Client: A tyrosine on one of the target's loops lies against two helices of my small binder. The target is proteasome lid subunit RPN8/RPN11 from Nitrobacteraceae, possibly just one domain of it.

Its sequence is: MELILPRKITDLLRCELRGRRNEIGGVMVAEHVGGETFRIVELSVQRSGGTAMHFVRDPEQSKAFLSDFFARTGGDYRRFNYIGEWHSHPAFEVVPSRNDIQAMYQIVEDPEVGTNFAVLVIVRLLLRKSLQMSATLFRAGLSPESVVILVEGKKSGFLSRLRGLLPRILTIGRC

My starting binder is: MSKERRREKMRERIERLKELAKETGESRAILLAERIFAFSLEAIEALIDVLERKVKKAKKSKKKKKRR

This is the structural model for those sequences.
Amino acid sequence: MELILPRKITDLLRCELRGRRNEIGGVMVAEHVGGETFRIVELSVQRSGGTAMHFVRDPEQSKAFLSDFFARTGGDYRRFNYIGEWHSHPAFEVVPSRNDIQAMYQIVEDPEVGTNFAVLVIVRLLLRKSLQMSATLFRAGLSPESVVILVEGKKSGFLSRLRGLLPRILTIGRC
Amino acid sequence: MSKERRREKMRERIERLKELAKETGESRAILLAERIFAFSLEAIEALIDVLERKVKKAKKSKKKKKRR
Repeated sequence: MELILPRKITDLLRCELRGRRNEIGGVMVAEHVGGETFRIVELSVQRSGGTAMHFVRDPEQSKAFLSDFFARTGGDYRRFNYIGEWHSHPAFEVVPSRNDIQAMYQIVEDPEVGTNFAVLVIVRLLLRKSLQMSATLFRAGLSPESVVILVEGKKSGFLSRLRGLLPRILTIGRC
Repeated sequence: MSKERRREKMRERIERLKELAKETGESRAILLAERIFAFSLEAIEALIDVLERKVKKAKKSKKKKKRR
């Protein structure tokens, strides 16, 4: 699986993470570009309810965001749809915690949704400048797997293929 | 919410989505989306909202035609 992050998404993350001590996060919506490749189109941003070490997603805010997204994309849910969640680790490595893993398996371990999966993106802004990221794929009955992150932008193509921890120096945006 | 209560709610919401998909003629489209994308409870509830709006619009159009 490959996850493409457009520059507008990495710029948004850099802006939203500046100066925050508490975790923020939300849900991710993507375009299916073909095969196992998805392009992130939008993220919801929940700015409250987190601590320095813990993020709890608000289901009502997430549902409202998803309903609005479907309306804005003409209800084209075969092409534009939910792919998973994201949150920040302002003081920690961009590695899923035990609680993060448990929360993701609660999403994917529903037998009514056949071959369900979900992606977790964890982000961190270092030195108010360098964006670290990881992406992890969760599937029922399977161990977590790393997802390839591809960052759209000048001179990031080669480095964007190096696992989920993309070049922190190359991703600089305005807040 | 317990794991079992979440599963029961998910089952009920999926059944509602399938009913709406049949009513709107979108059963195949929902099955294709299920094979491509992730499904969470909130995503399913948002899709239910999409299909319910389509049902409301169709009923409005029929009512407007009858008044002509």

Consultant: That is the target's Tyr77, which meets the binder's second and third helices. The binder loop between those helices lies along the target's strands, and the first helix faces an acidic target loop around Glu112. All structures and binding effects here are computed, not measured. We compare each variant with the reference, meaning the best design so far.

Client: Is this binder improved by Arg11Pro?

Consultant: It appears not; predicted binding worsens greatly. The binder's Arg11 forms a salt bridge with the target's Glu112, and the variant cannot be placed reliably. Proline removes the charge and probably disrupts the first helix too.

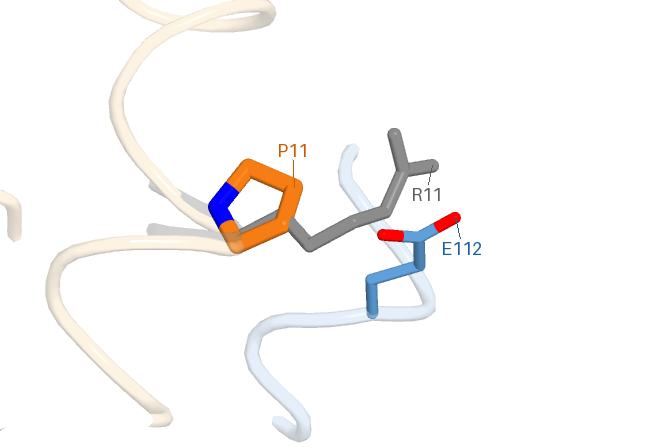
Arg11Pro beside target Glu112, with the old side chain gray, the new one orange and target residues blue. Each close-up shows one of several predicted models, with close polar atoms joined by dashes; the text counts only contacts that most of the models share.

Client: Describe the change in predicted affinity from Leu32Val with Phe37Tyr.

Consultant: Predicted affinity falls steeply, leaving the binding position uncertain. The binder's Leu32 rests against target Arg78, while its loop residue Phe37 nestles among the target's Ala30, His32, Phe38 and Arg78 through Asn81. Valine shortens the reach and tyrosine adds a hydroxyl in close quarters; either could be responsible.

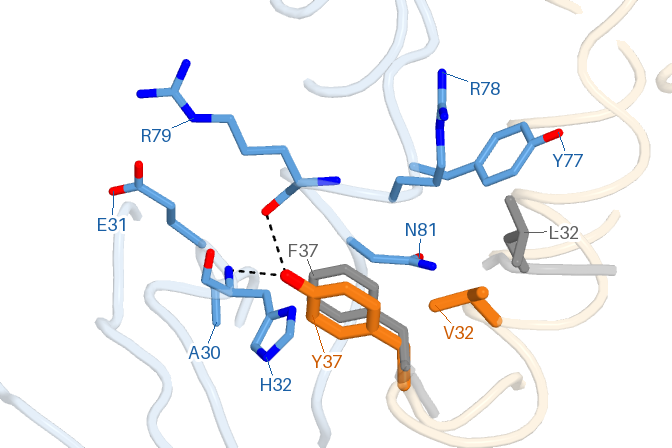
Leu32Val and Phe37Tyr near target Ala30, His32, Arg78 and Asn81.

Client: True or false: Arg11Leu with Ala29Asp would cost the binder some binding.

Consultant: True, much of the predicted binding is lost, and no dependable complex emerges. Leucine, like proline, cannot keep the salt bridge to target Glu112. Aspartate also puts a charge where the binder's small Ala29 meets target Tyr77 and Arg78, so the blame cannot be divided.

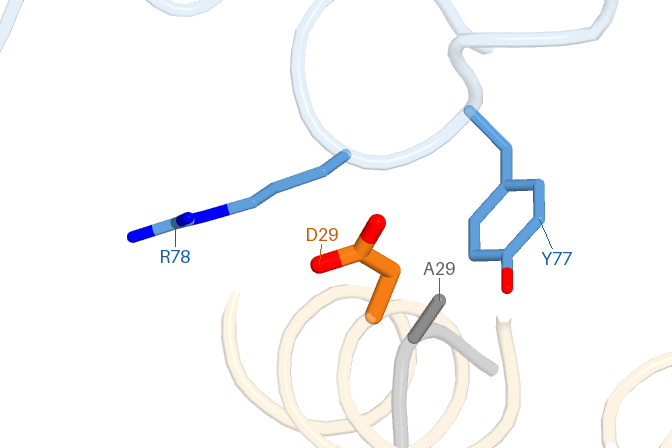
Ala29Asp beside target Tyr77 and Arg78.

Client: Is binding gained or reduced with Phe37Tyr plus Ala38Val?

Consultant: Sharply reduced in the prediction, with no trustworthy placement. The binder's Ala38 makes a backbone hydrogen bond to target Tyr82 and touches Ile83 and Phe117. A branched valine might fit poorly there, but the added hydroxyl next door could equally explain the loss.

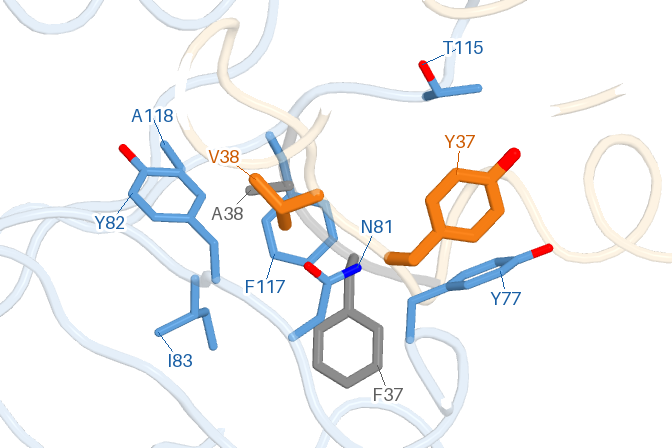
Phe37Tyr and Ala38Val near target Asn81, Tyr82, Ile83 and Phe117.

Client: Does Glu42Leu improve the binder?

Consultant: It appears not; modelled binding worsens. Glu42, on the binder's third helix, forms a salt bridge with target Arg57. Leucine still touches Arg57, Ser62 and Lys63 and reaches Leu66, but gives up that bridge and the contact with Pro59. Other contacts shift both ways, with the binder's Glu26 and Ala29 releasing Tyr77. I infer that this basic patch prefers an acid.

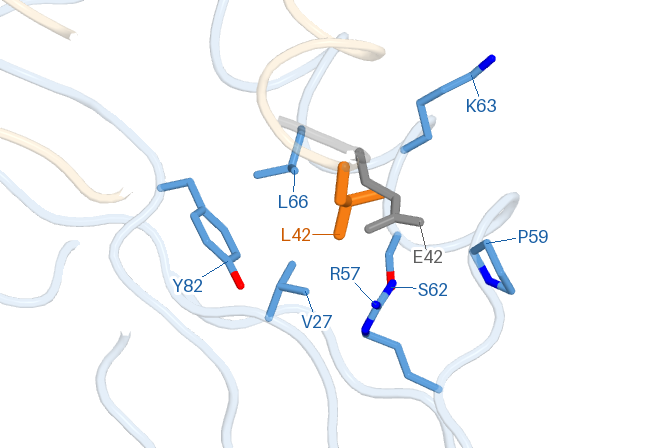
Glu42Leu among target Arg57, Pro59, Ser62, Lys63 and Leu66.

Client: How does predicted affinity respond to Ala33Trp with Leu47Phe?

Consultant: It falls a long way, and the complex becomes uncertain. The binder's Ala33 lies against target Tyr77 and Arg78, and its Leu47 against Phe70 and Tyr77. Both substitutions add bulk around the same tyrosine, so crowding by one or both is plausible.

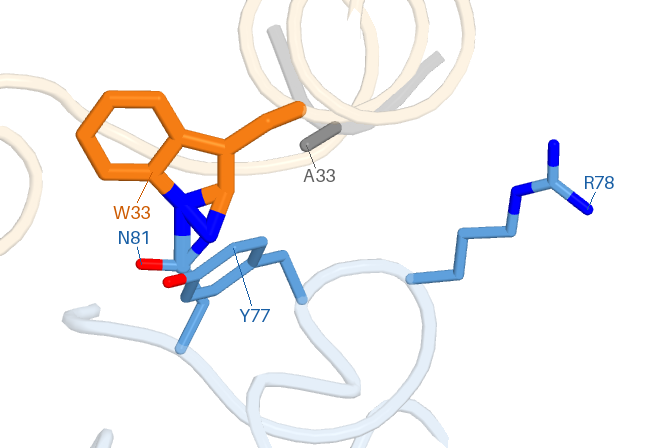
Ala33Trp near target Tyr77, Arg78 and Asn81.

Client: True or false: Glu34Asp would cost some binding.

Consultant: True, the computed loss is large, with no reliable binding position. Glu34, on the binder's second helix, only grazes target Glu112 and Val113, so lost contacts hardly explain it. Aspartate is a poorer helix former and keeps a negative charge near Glu112, which may matter.

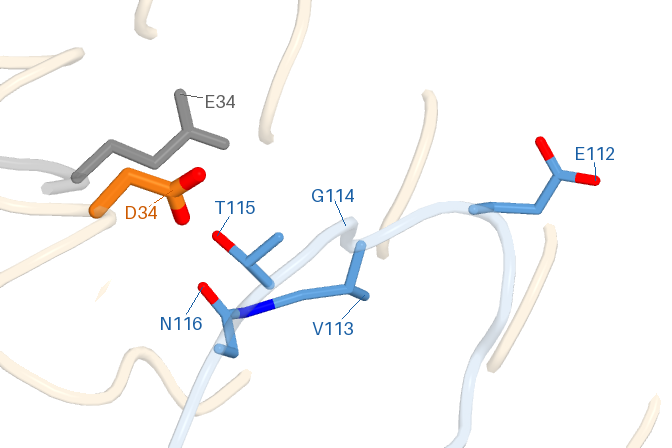
Glu34Asp near target Glu112 and Val113.

Client: Is binding gained or reduced with Lys3Tyr and Ile44Met?

Consultant: Greatly reduced, according to the prediction, which cannot settle on an arrangement. Tyrosine forfeits the salt bridge from the binder's Lys3 to target Glu109. Ile44 has no consistent target contact, though replacing it could disturb the binder's own fold. Neither effect is isolated.

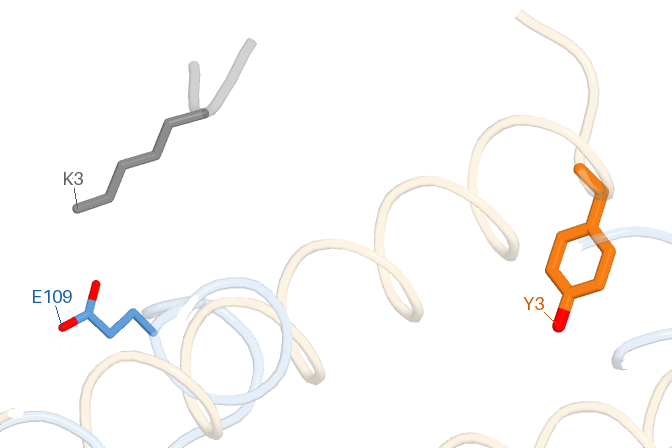
Lys3Tyr beside target Glu109, with the variant overlaid on the earlier design's pose.

Client: Is the binder improved by Glu45Gly with Leu47Asn?

Consultant: It appears not; predicted binding is far weaker and its geometry unclear. Glycine removes the side chain that meets target Lys63 and may loosen the third helix. Asparagine puts a polar group where leucine lies against the target's Phe70 and Tyr77 rings. Either could hurt.

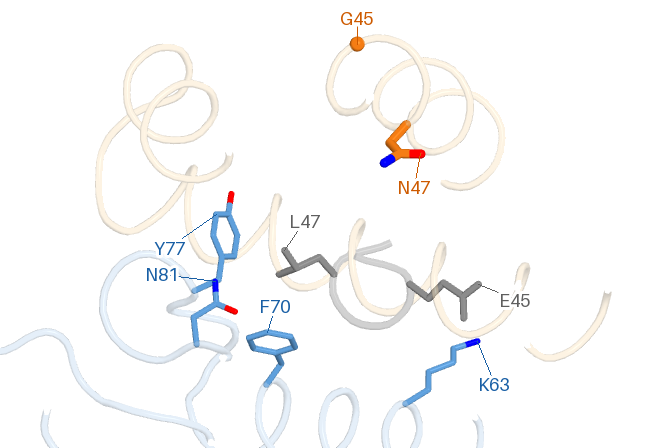
Glu45Gly and Leu47Asn near target Lys63, Phe70 and Tyr77, with the variant overlaid on the earlier design's pose.

Client: Describe what Arg53Ser does to predicted affinity.

Consultant: It drops heavily, and the binder has no convincing placement. Its Arg53, on the third helix, merely brushes target Ser67 and Ala71. The contacts do not account for so large an effect.

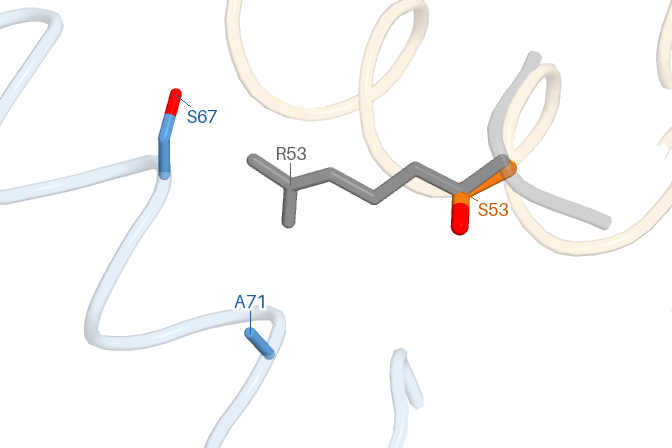
Arg53Ser near target Ser67 and Ala71.

Client: True or false: Arg7Ile would weaken binding.

Consultant: True, and severely in the model, which finds no secure fit. Arg7, on the binder's first helix, lies against target Pro111 within the acidic loop. Isoleucine is shorter and uncharged, so it may sacrifice both reach and general electrostatic attraction.

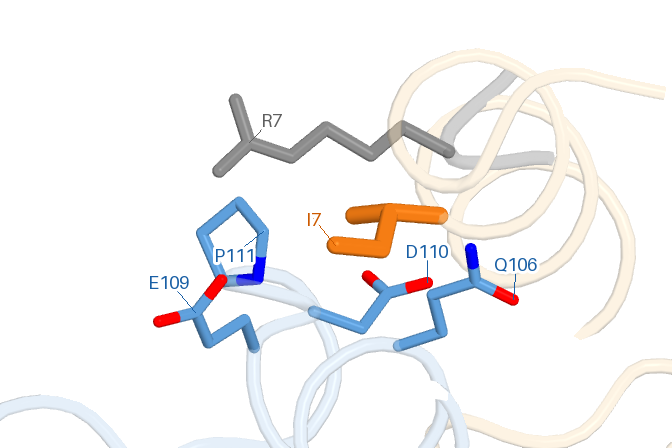
Arg7Ile near target Glu109, Asp110 and Pro111, with the variant overlaid on the earlier design's pose.

Client: And is binding gained or reduced with Arg7Ala?

Consultant: Reduced, again by a large predicted margin. Alanine loses Pro111 and makes only glancing contact with target Asp110. Since alanine suits helices well, the two results together suggest that arginine's length or charge is what counts.

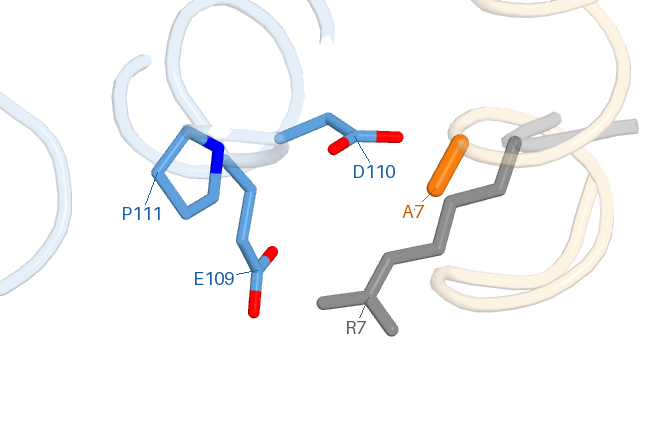
Arg7Ala near target Glu109, Asp110 and Pro111.

Client: Does Phe37Tyr with Val50Phe improve the binder?

Consultant: It appears not; computed binding worsens markedly, without a dependable complex. The binder's Val50 touches target Phe70, where a larger ring might collide. Every variant containing Phe37Tyr has fared badly, which casts suspicion on the hydroxyl, although that substitution never appears alone.

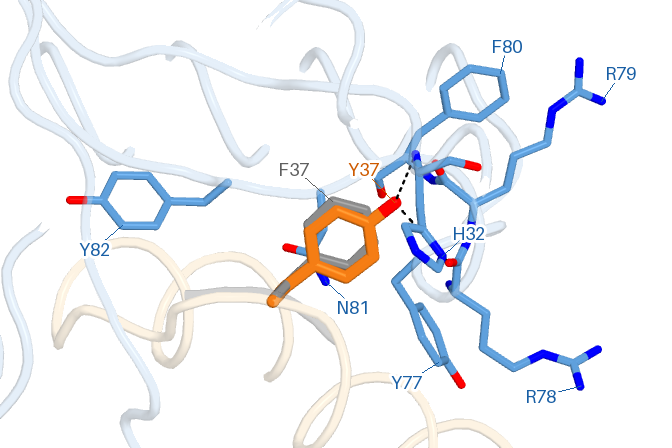
Phe37Tyr near target His32, Arg78, Arg79, Phe80 and Asn81.

Client: Describe the change in predicted affinity from Glu34Leu.

Consultant: Predicted affinity rises, and this variant becomes the reference. Leucine makes no lasting target contact, whereas glutamate skims Glu112 and Val113. Elsewhere, binder Arg6 gains contact with target Gln106, Phe39 with Asn116, and Val50 with Tyr77, while Glu26 loses its hydrogen bond to Tyr77 and Ala29 loosens its hold. The benefit may come from removing an acid near Glu112 or steadying the helix. Both readings fit aspartate's poor showing.

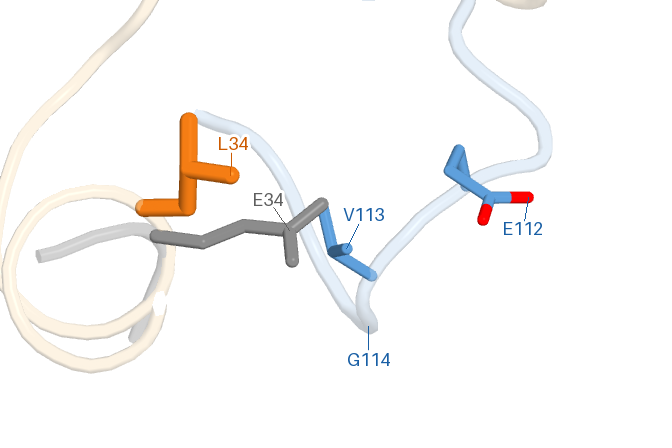
Glu34Leu near target Glu112 and Val113.

Client: True or false: adding Glu45Met would cost some binding.

Consultant: True, modelled binding falls far below the reference. Methionine still lies against target Lys63, but cannot complement its charge. Binder Arg6 also loses Gln106, and Lys54 loses a hydrogen bond to Tyr77. An acid seems useful here, consistent with the earlier glycine variant.

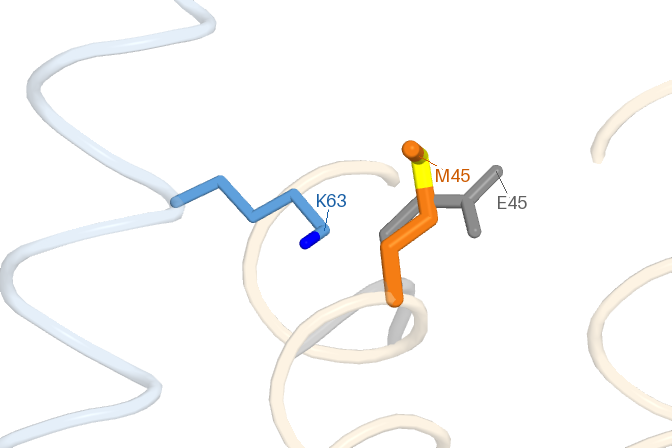
Glu45Met beside target Lys63.

Client: Is binding gained or reduced with Glu26Tyr plus Ala38Pro?

Consultant: Gained, in the prediction, so both join Glu34Leu in the new reference. The binder's Glu26 hardly reaches target Gly75 and Tyr77, whereas tyrosine settles against both. Proline keeps contact with target Tyr82, Ile83 and Phe117, but loses Ala118 and the backbone hydrogen bond to Tyr82. Binder Arg6 also releases Gln106, and Ala33 and Val50 release Tyr77. The broader aromatic surface, a stiffer loop, or both may outweigh those losses.

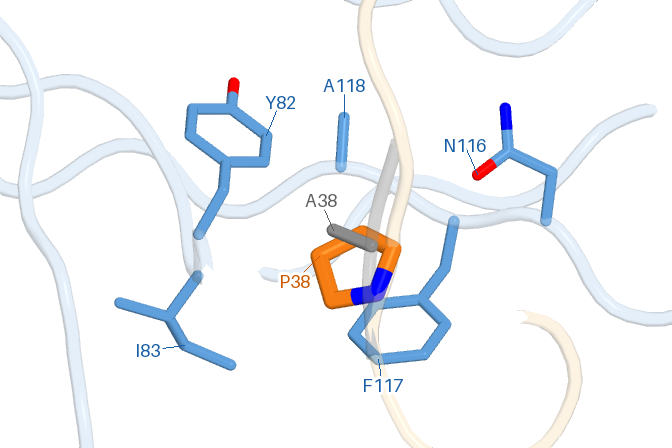
Ala38Pro near target Tyr82, Ile83, Asn116 and Phe117.

Client: Is this binder improved by Ala29Val?

Consultant: It appears not; predicted binding is about the same, so the reference stands. Alanine only skirts target Gly75, Tyr77 and Arg78, while valine sits against the latter two. Binder Ala33 also regains those two, and Arg6 regains Gln106. The extra contact brings no evident benefit.

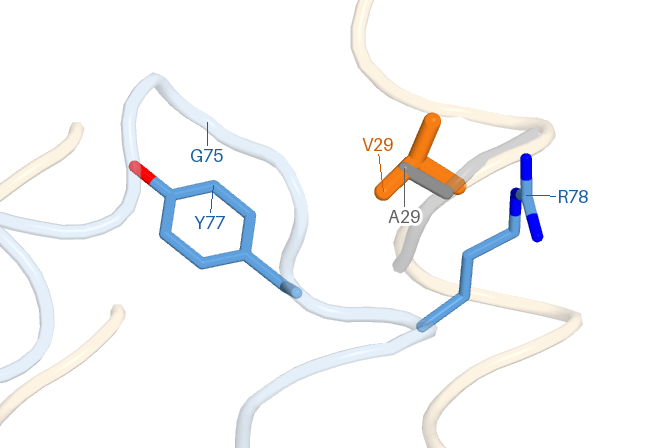
Ala29Val near target Gly75, Tyr77 and Arg78.

Client: Which design is best overall?

Consultant: The one carrying Glu26Tyr, Glu34Leu and Ala38Pro. Its predicted binding is far better than the starting design's, and its interface is modelled with confidence.

Its sequence is: MSKERRREKMRERIERLKELAKETGYSRAILLALRIFPFSLEAIEALIDVLERKVKKAKKSKKKKKRR

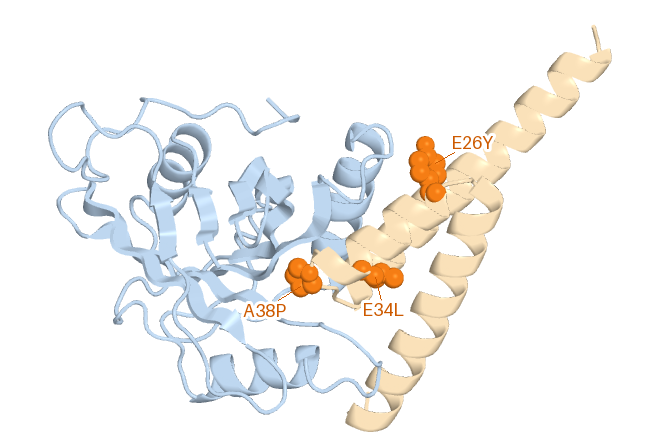
The final complex, with the target pale blue, the binder pale orange and side chains that differ from the start as orange spheres.

Client: What does this target want from a binder?

Consultant: The predictions favor a hydrophobic center with matching charges on either side. In the binder's loop, they favor Phe37 in the pocket around target His32 and Phe38, Pro38 against Tyr82, Ile83 and Phe117, and the Phe39 backbone bonded to Asn116. Binder Tyr26, Ile30, Leu47 and Leu51 surround target Tyr77, while Ala46, Leu47 and Val50 cover Phe70. Tyr26 and Pro38 are supported only as a pair.

On the binder's third helix, acids at 42, 45 and 49 suit target Arg57 and Lys63. On its first helix, arginines at 7 and 11 suit the acidic loop around Glu112. Position 34 does better with leucine than with either acid, and Arg53 seems worth keeping despite its slight contact.

The predictions argue against stripping the charge from binder positions 7, 11, 42 or 45. More tentatively, because the evidence comes from paired substitutions, they discourage tyrosine at 37, aspartate at 29, a polar residue at 47, and large rings at 33, 47 or 50.